User: The target is an ArpU-like protein.

Target sequence: MRSVAVVTLFPEVDTEKTAKKVKQFLRGDFVRAIRLSGYDLNSLSSPKLSLAPAHGATGNVIERQIIRSLEAKTIVQAVHESIFRCTATSRQILIGIYIEEKPIFQVSRLVQYQHTQFDVMHKRALNEFADRFEYWQGILCVKDPEDLHVYRGNDNE

Starting minibinder sequence: GEEDAEELAEQIDVVERAQEEQQQLLQQLEALFAQGGGDDGDPEDEESYRETLDEIKERMRAATKKLNELKEQLEEKREEEEEEEEEEEE

Predicted structure:
């Protein structure tokens, strides 16, 4: 808190709003990226990605669709690496809710947290994901990387 | 230490797999154009093909640059681990 009103180059992360933005991304843009990517949805819950069986893929694909597929693949790879580099608890929560789409009570039992504690751990998992995703977008050279952190404003009152 | 070098090796493997997919897409595009490019003769298809090819090549260059950076970091880390092993044996 105190470190710095005077020289703050990086505002503090708003963990609640960050968690909401990550949820939005995982349920929106990420779902679209999966559809465009050609990755097998079932492989997203395992440590290594695999492509869906080639089905209907022919020489009829136009060149612009190839570029969008490449971008989508890179985003899905970055999301997947980010999830699998999280702590075990965070990884289990993220896979269970956002990949396997299990009911909350099933994921809560899997990680052995009560209702209130589960909500805390879920928020932590989403914030950990934001940190990892920033890093992995850099490693995988995502073209227009998205920062999922939401920062508290500089209150210069 | 040793876990840092292992993490770097895993990152290299991830980037290499991604680059292999980009290479496969490039090869598929080149084969598609060789089969159909002369038949249709559509100038918009040739221009679109060239733009797609350039984009894939640009992304491959970015991945190669990142890969070289990670390999350099791995080499530095392995030298540190070798020094640590020699000190432990002493």
């Amino acid at each position: 808190m105190r470190s710095v009103a005077v020289v703050t180059l990086f505002p503090e992360v708003d963990t609640e709003k960050t968690a909401k933005k990550v949820k939005q991304f995982l349920r929106g843009d990420f779902v679209r990226a999966i559809r465009l990517s050609g990755y097998d949805l079932n492989s997203l819950s395992s440590p290594k990605l695999s492509l869906a069986p080639a089905h209907g893929a022919t020489g009829n694909v136009i060149e612009r669709q190839i570029i969008r597929s490449l971008e989508a693949k890179t985003i899905v790879q970055a999301v997947h690496e980010s999830i699998f580099r999280c702590t075990a608890t965070s990884r289990q929560i993220l896979i269970g809710i956002y990949i396997e789409e299990k009911p909350i009570f099933q994921v809560s039992r899997l990680v052995q947290y009560q209702h209130t504690q589960f909500d805390v751990m879920h928020k932590r998992a989403l914030n950990e994901f934001a940190d990892r995703f920033e890093y992995w977008q850099g490693i995988l050279c995502v073209k227009d990387p998205e920062d999922l952190h939401v920062y508290r404003g500089n209150d210069n009152e | 230490g040793e876990e840092d070098a292992e993490e770097l090796a895993e990152q290299i493997d991830v980037v290499e797999r991604a680059q292999e997919e980009q290479q496969q897409l490039l090869q598929q595009l080149e084969a598609l154009f060789a089969q159909g490019g002369g038949d249709d003769g559509d100038p918009e298809d040739e221009e679109s093909y060239r733009e797609t090819l350039d984009e894939i090549k640009e992304r491959m260059r970015a991945a190669t640059k990142k890969l070289n950076e990670l390999k350099e970091q791995l080499e530095e880390k392995r030298e540190e681990e070798e020094e640590e092993e020699e000190e432990e044996e002493e």

Model: All structures and outcomes here are computed predictions, and none is confirmed by experiment.

User: The first step is E21->L, in the binder's first helix. E21 hydrogen-bonds to the target's Y39 and Q77. Is the variant predicted to bind more strongly than the starting design?

Model: Yes, stronger in the model, and it becomes the current lead. L21 gives up those hydrogen bonds and rests against the target's K73. Lysine has a long hydrocarbon stem, so this spot may suit a nonpolar group better than a charge that must shed water. Contacts along the binder's second helix also rearrange, which may contribute.

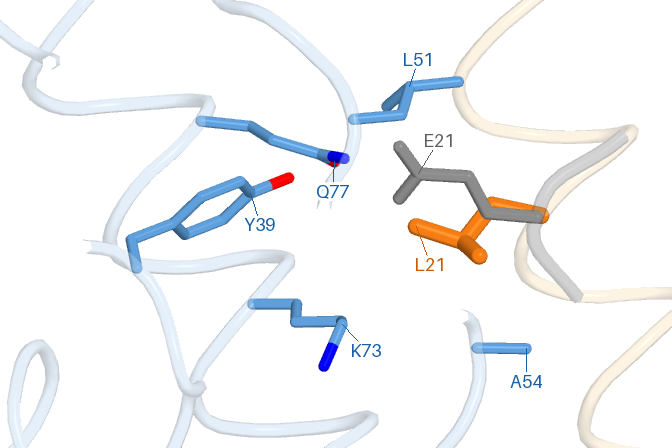
E21->L near the target's Y39, K73 and Q77, with the old side chain gray, the new one orange and target residues blue. Throughout, dashed lines are the polar contacts of just the one model drawn; the text follows the consensus of the predictions, so the two can differ.

User: Consider L21->I with F33->Y. L21 lies against the target's K73, and F33 only grazes its E63. Does the pair raise, lower or preserve predicted binding?

Model: It preserves it, so neither edit is kept. I21 touches the target's K73 and L51, Y33 finds no lasting partner, and the binder shifts its pose, trading some contacts for others. Either branched nonpolar residue seems acceptable at 21.

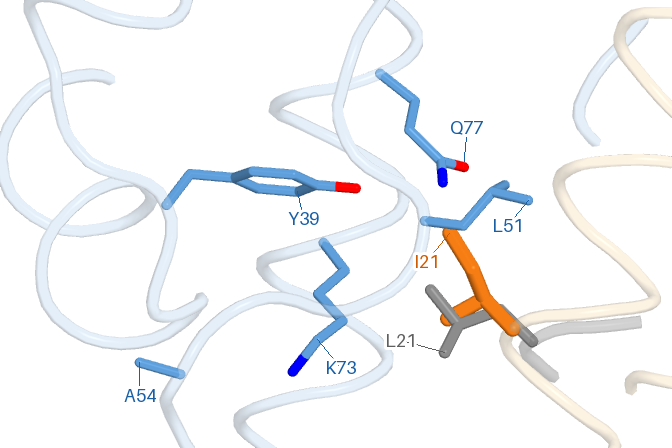
L21->I beside the target's L51 and K73.

User: Next is R59->Y, in the second helix. R59 forms a salt bridge with the target's E71 and leans on its C141 and K143. Is the variant expected to be a poorer binder than the current lead?

Model: No, it is predicted to be a better one, and the edit is kept. Y59 sits against the target's L70 and K143. The ring plausibly covers their nonpolar parts well, while removing a positive charge from beside K143. On the first helix, the binder's V14 now meets the target's L140, and R17 reaches the target loop at L49 and L51.

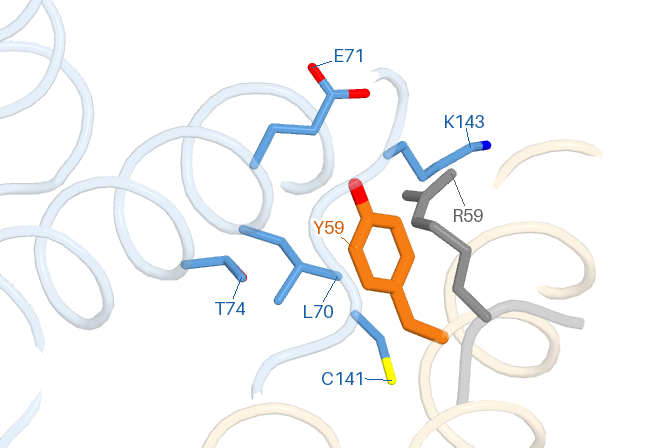
R59->Y among the target's L70, E71, C141 and K143.

User: Now A18->T with A63->P. The binder's A18 brushes the target's Q77 and L140, and its A63 brushes C141. True or false: the pair strengthens modelled binding.

Model: False; modelled binding gets much weaker, and both are dropped. T18 hydrogen-bonds to the target's Q77 and touches L140, and P63 meets C141, but the first helix loses contacts with the target's W136, L49 and E63. Proline cannot donate the backbone hydrogen bond a helix needs, making it the likelier cause, though this step does not separate the edits.

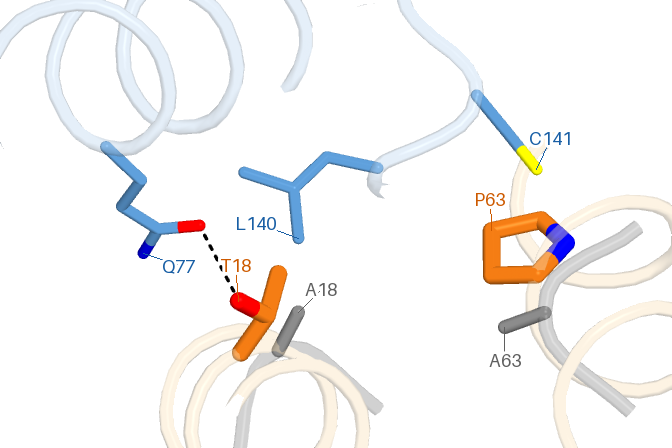
A18->T and A63->P with the target's Q77, L140 and C141.

User: What about A63->S alone, where the alanine just skims the target's C141? Does it make a better binder in the prediction?

Model: No, the prediction is about the same, and A63 stays. Serine skims C141 too. The position apparently accepts a small polar residue, which fits the suspicion about proline without proving it.

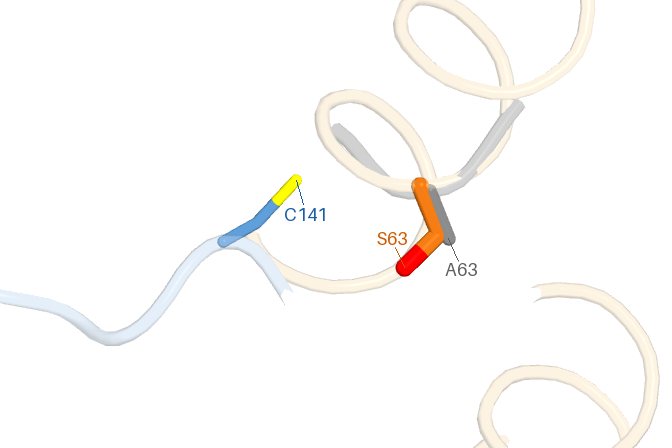
A63->S next to the target's C141.

User: The binder's R17 hydrogen-bonds to the backbone of the target's L49 and lies against its L51. Is R17->D a predicted gain in affinity?

Model: No, predicted affinity is essentially unchanged, so R17 remains. D17 loses the hydrogen bond but still touches L51. That bond seems to be worth little, perhaps because water can easily replace it.

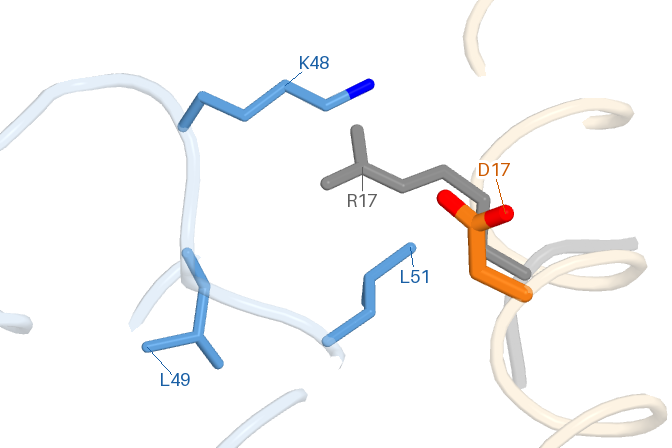
R17->D by the target's K48, L49 and L51.

User: This step pairs T52->Y with Y59->V. T52 rests on the target's E63 and I67, and Y59 on its L70 and K143. Is the variant modelled as stronger than the current lead?

Model: No, far weaker in the model, and neither edit is kept. Y52 holds the same partners and adds the target's R64, while V59 keeps L70 but no longer reaches K143. Valine covers less surface than the ring and is less suited to a helix, and tyrosine may be too bulky at 52. Either or both could be responsible.

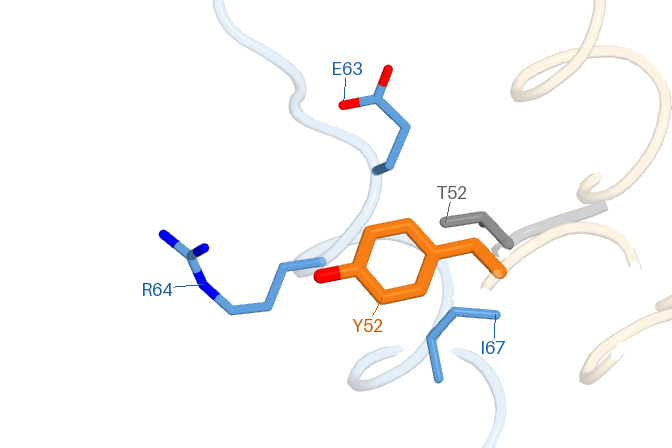
T52->Y beside the target's E63, R64 and I67.

User: Consider E10->D. The binder's E10 makes a salt bridge with the target's R85. Does predicted binding rise, fall or hold?

Model: It holds, and the current lead stands. The shorter aspartate hardly reaches R85, and the binder's L21 slips off the target's K73. Since little changes overall, the salt bridge probably contributes little.

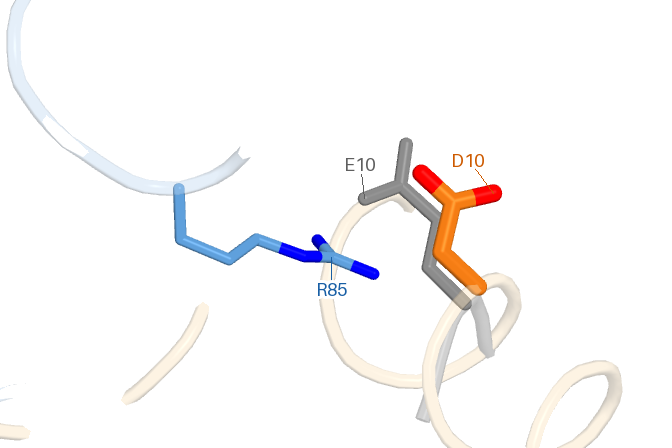
E10->D near the target's R85.

User: N68->A changes a second-helix residue with no consistent target contact. Is the variant a poorer binder in the model?

Model: No, an equivalent one in the model, and it is not adopted. A68 makes no lasting contact either. Alanine generally favors helices, but any such benefit does not show at the interface.

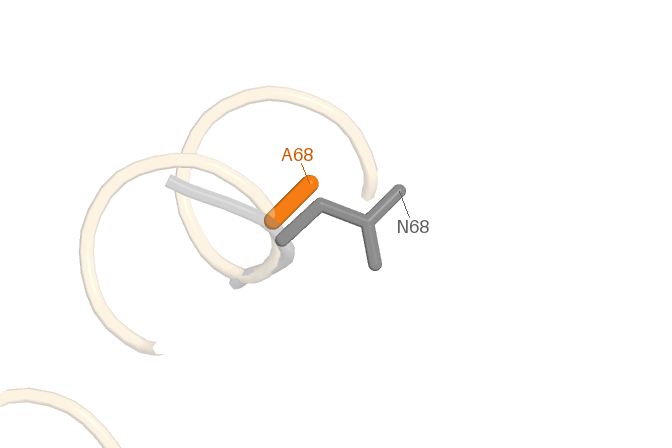
N68->A, with no target residue close enough to draw.

User: Next come Q11->E and S48->N. The binder's Q11 hydrogen-bonds to the target's Y135 and lies against Y135 and W136, while its S48 lightly touches the target's E63. True or false: together they strengthen predicted binding.

Model: True, predicted binding improves, and both edits join the current lead. E11 keeps the glutamine's contacts, N48 still only grazes E63, and the binder's R17 loses touch with the target's L51, so the contacts do not explain the gain. A carboxylate may accept the tyrosine's hydrogen bond more strongly, but neither edit can be credited alone.

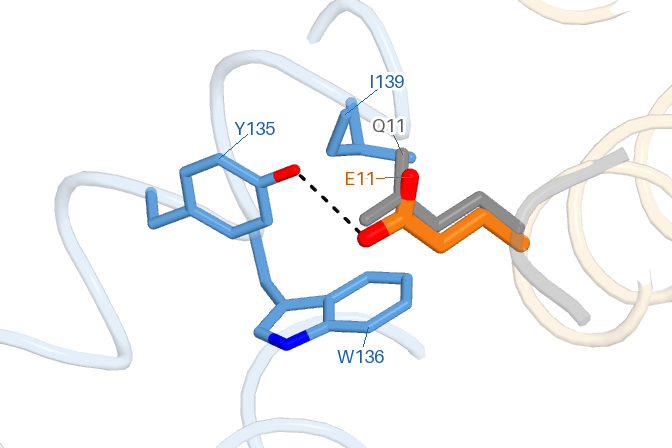
Q11->E with the target's Y135, W136 and I139.

User: L25, in the first helix, sits against the target's I66 and L70. Does L25->A make a better binder, as modelled?

Model: Yes, as modelled it does, and it is carried forward. A25 touches only L70, and the binder's L29 leaves the target's E63. However, the backbone of the binder's V14 now hydrogen-bonds to the target's Q77, and its R17 and E20 settle against L51. The smaller side chain may let the helix seat more closely along its length.

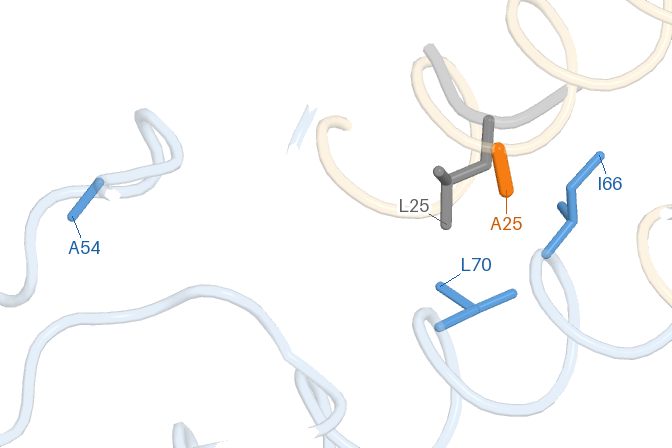
L25->A near the target's I66 and L70.

User: R17->D returns, now with K57->R. R17 currently touches the target's K48 and L51 and hydrogen-bonds to the L49 backbone, with its positive charge close to that of K48. K57 has no regular target partner. Is the pair a predicted gain in affinity?

Model: No, computed affinity is about the same, and both are set aside. D17 retains only L51, and R57 stays clear of the target. Relief of the charge repulsion may offset the lost contacts, or neither may matter much, in keeping with the earlier R17->D result.

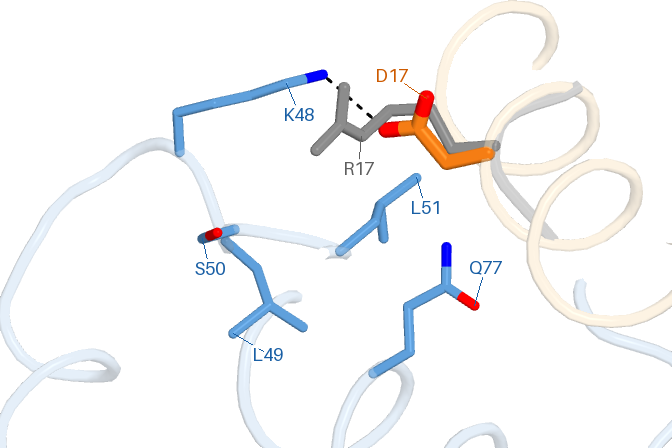
R17->D alongside the target's K48, L49 and L51.

User: A18->V alters the binder alanine that brushes the target's Q77 and L140. Is this variant predicted to be stronger than the current lead?

Model: No, equivalent in the prediction, so A18 stays. V18 makes fuller contact with both residues, but the hydrogen bond from the binder's V14 backbone to Q77 disappears, so the effects may cancel. Valine is shaped much like threonine, which hints that bulk at 18 was not behind the drop with A18->T and A63->P.

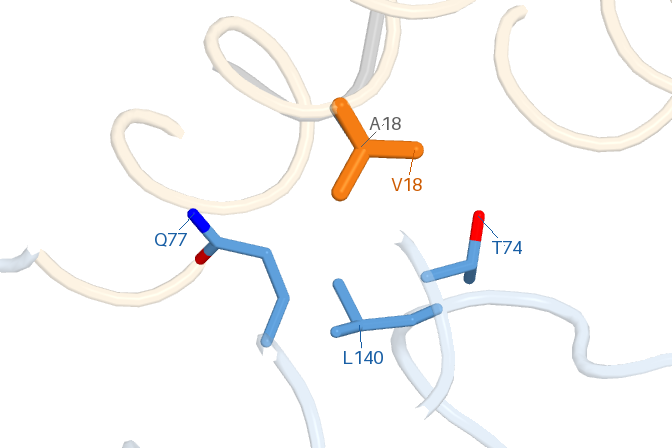
A18->V near the target's Q77 and L140.

User: Consider E6->L, near the start of the first helix, where the glutamate has no stable target contact. Does it raise, lower or preserve modelled binding?

Model: It preserves it, and the edit is not kept. L6 finds no partner either, so the added nonpolar surface presumably just faces water.

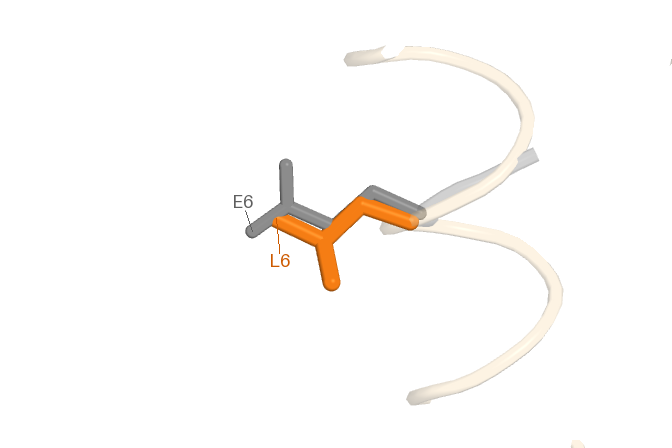
E6->L, with no target residue within drawing range.

User: The binder's E81, late in the second helix, also lacks a steady contact. Is the E81->Y variant expected to bind more poorly than the current lead?

Model: No, it is expected to bind equally well, and the current lead is unchanged. Y81 does not engage the target. Unlike the ring at 59, this one appears to have no target surface to cover.

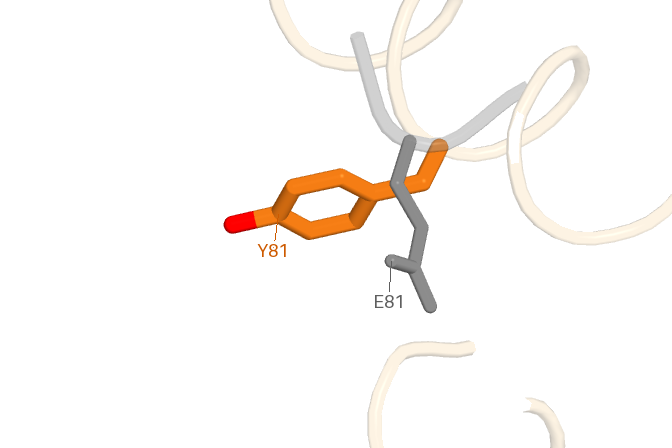
E81->Y, with no target residue near enough to show.

User: E10->I replaces the binder glutamate that pairs with the target's R85. True or false: it strengthens predicted binding.

Model: False; predicted binding is essentially unchanged, and E10 remains. I10 lies against R85 without a salt bridge. Glutamate, aspartate and isoleucine all fare alike here, suggesting that this position does not need a charge.

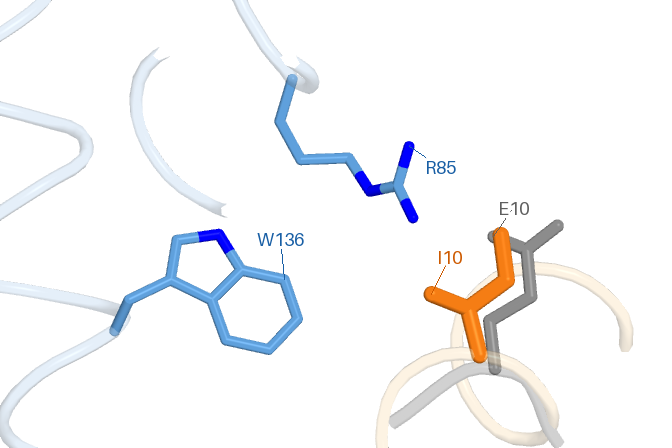
E10->I by the target's R85 and W136.

User: Which design is best overall?

Model: The one carrying Q11->E, E21->L, L25->A, S48->N and R59->Y. It is predicted to bind far better than the starting design, and its interface is modelled with confidence.

Final sequence: GEEDAEELAEEIDVVERAQELQQQALQQLEALFAQGGGDDGDPEDEENYRETLDEIKEYMRAATKKLNELKEQLEEKREEEEEEEEEEEE

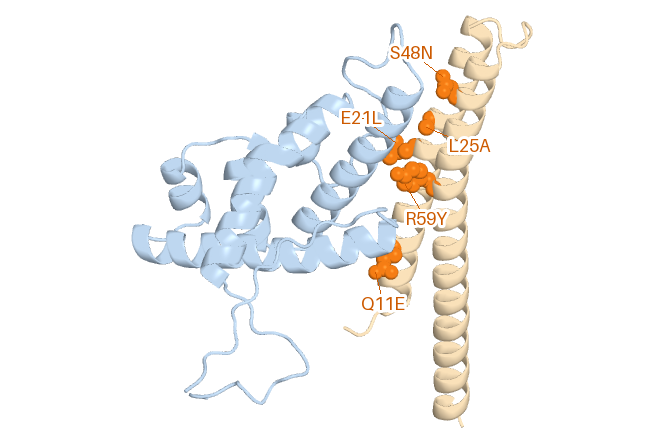
The whole final complex, with the target pale blue, the binder pale orange and side chains that differ from the start as orange spheres.

User: What does this target want from a binder?

Model: The predictions favor two helices covering the target's I66, I67 and L70, with further support around L51 and from Y135 to K143. The clearest preferences at binder positions are a nonpolar residue at 21, against the target's L51 and K73; a small one at 25, over L70; and tyrosine at 59, which in the final model lies across L70, E71 and K143 and hydrogen-bonds to E71. E11, facing the target's Y135 and W136, and N48, by its E63, are favored as a pair.

The binder's V14 on the target's W136 and L140, its L29, L32, T52 and I56 along the stretch from V61 to I67, and its A62 and K66 by C141 also form part of the modelled interface, though their individual worth is untested. Binder positions 10, 17 and 18 tolerate some variety, and the edits away from the target, at 6, 57, 68 and 81, bring no predicted gain.

The predictions argue against glutamate at 21, leucine at 25 and arginine at 59. They most strongly disfavor proline at 63 combined with threonine at 18, and tyrosine at 52 combined with valine at 59. Overall, they appear to favor a close fit of nonpolar surfaces over extra bulk or salt bridges.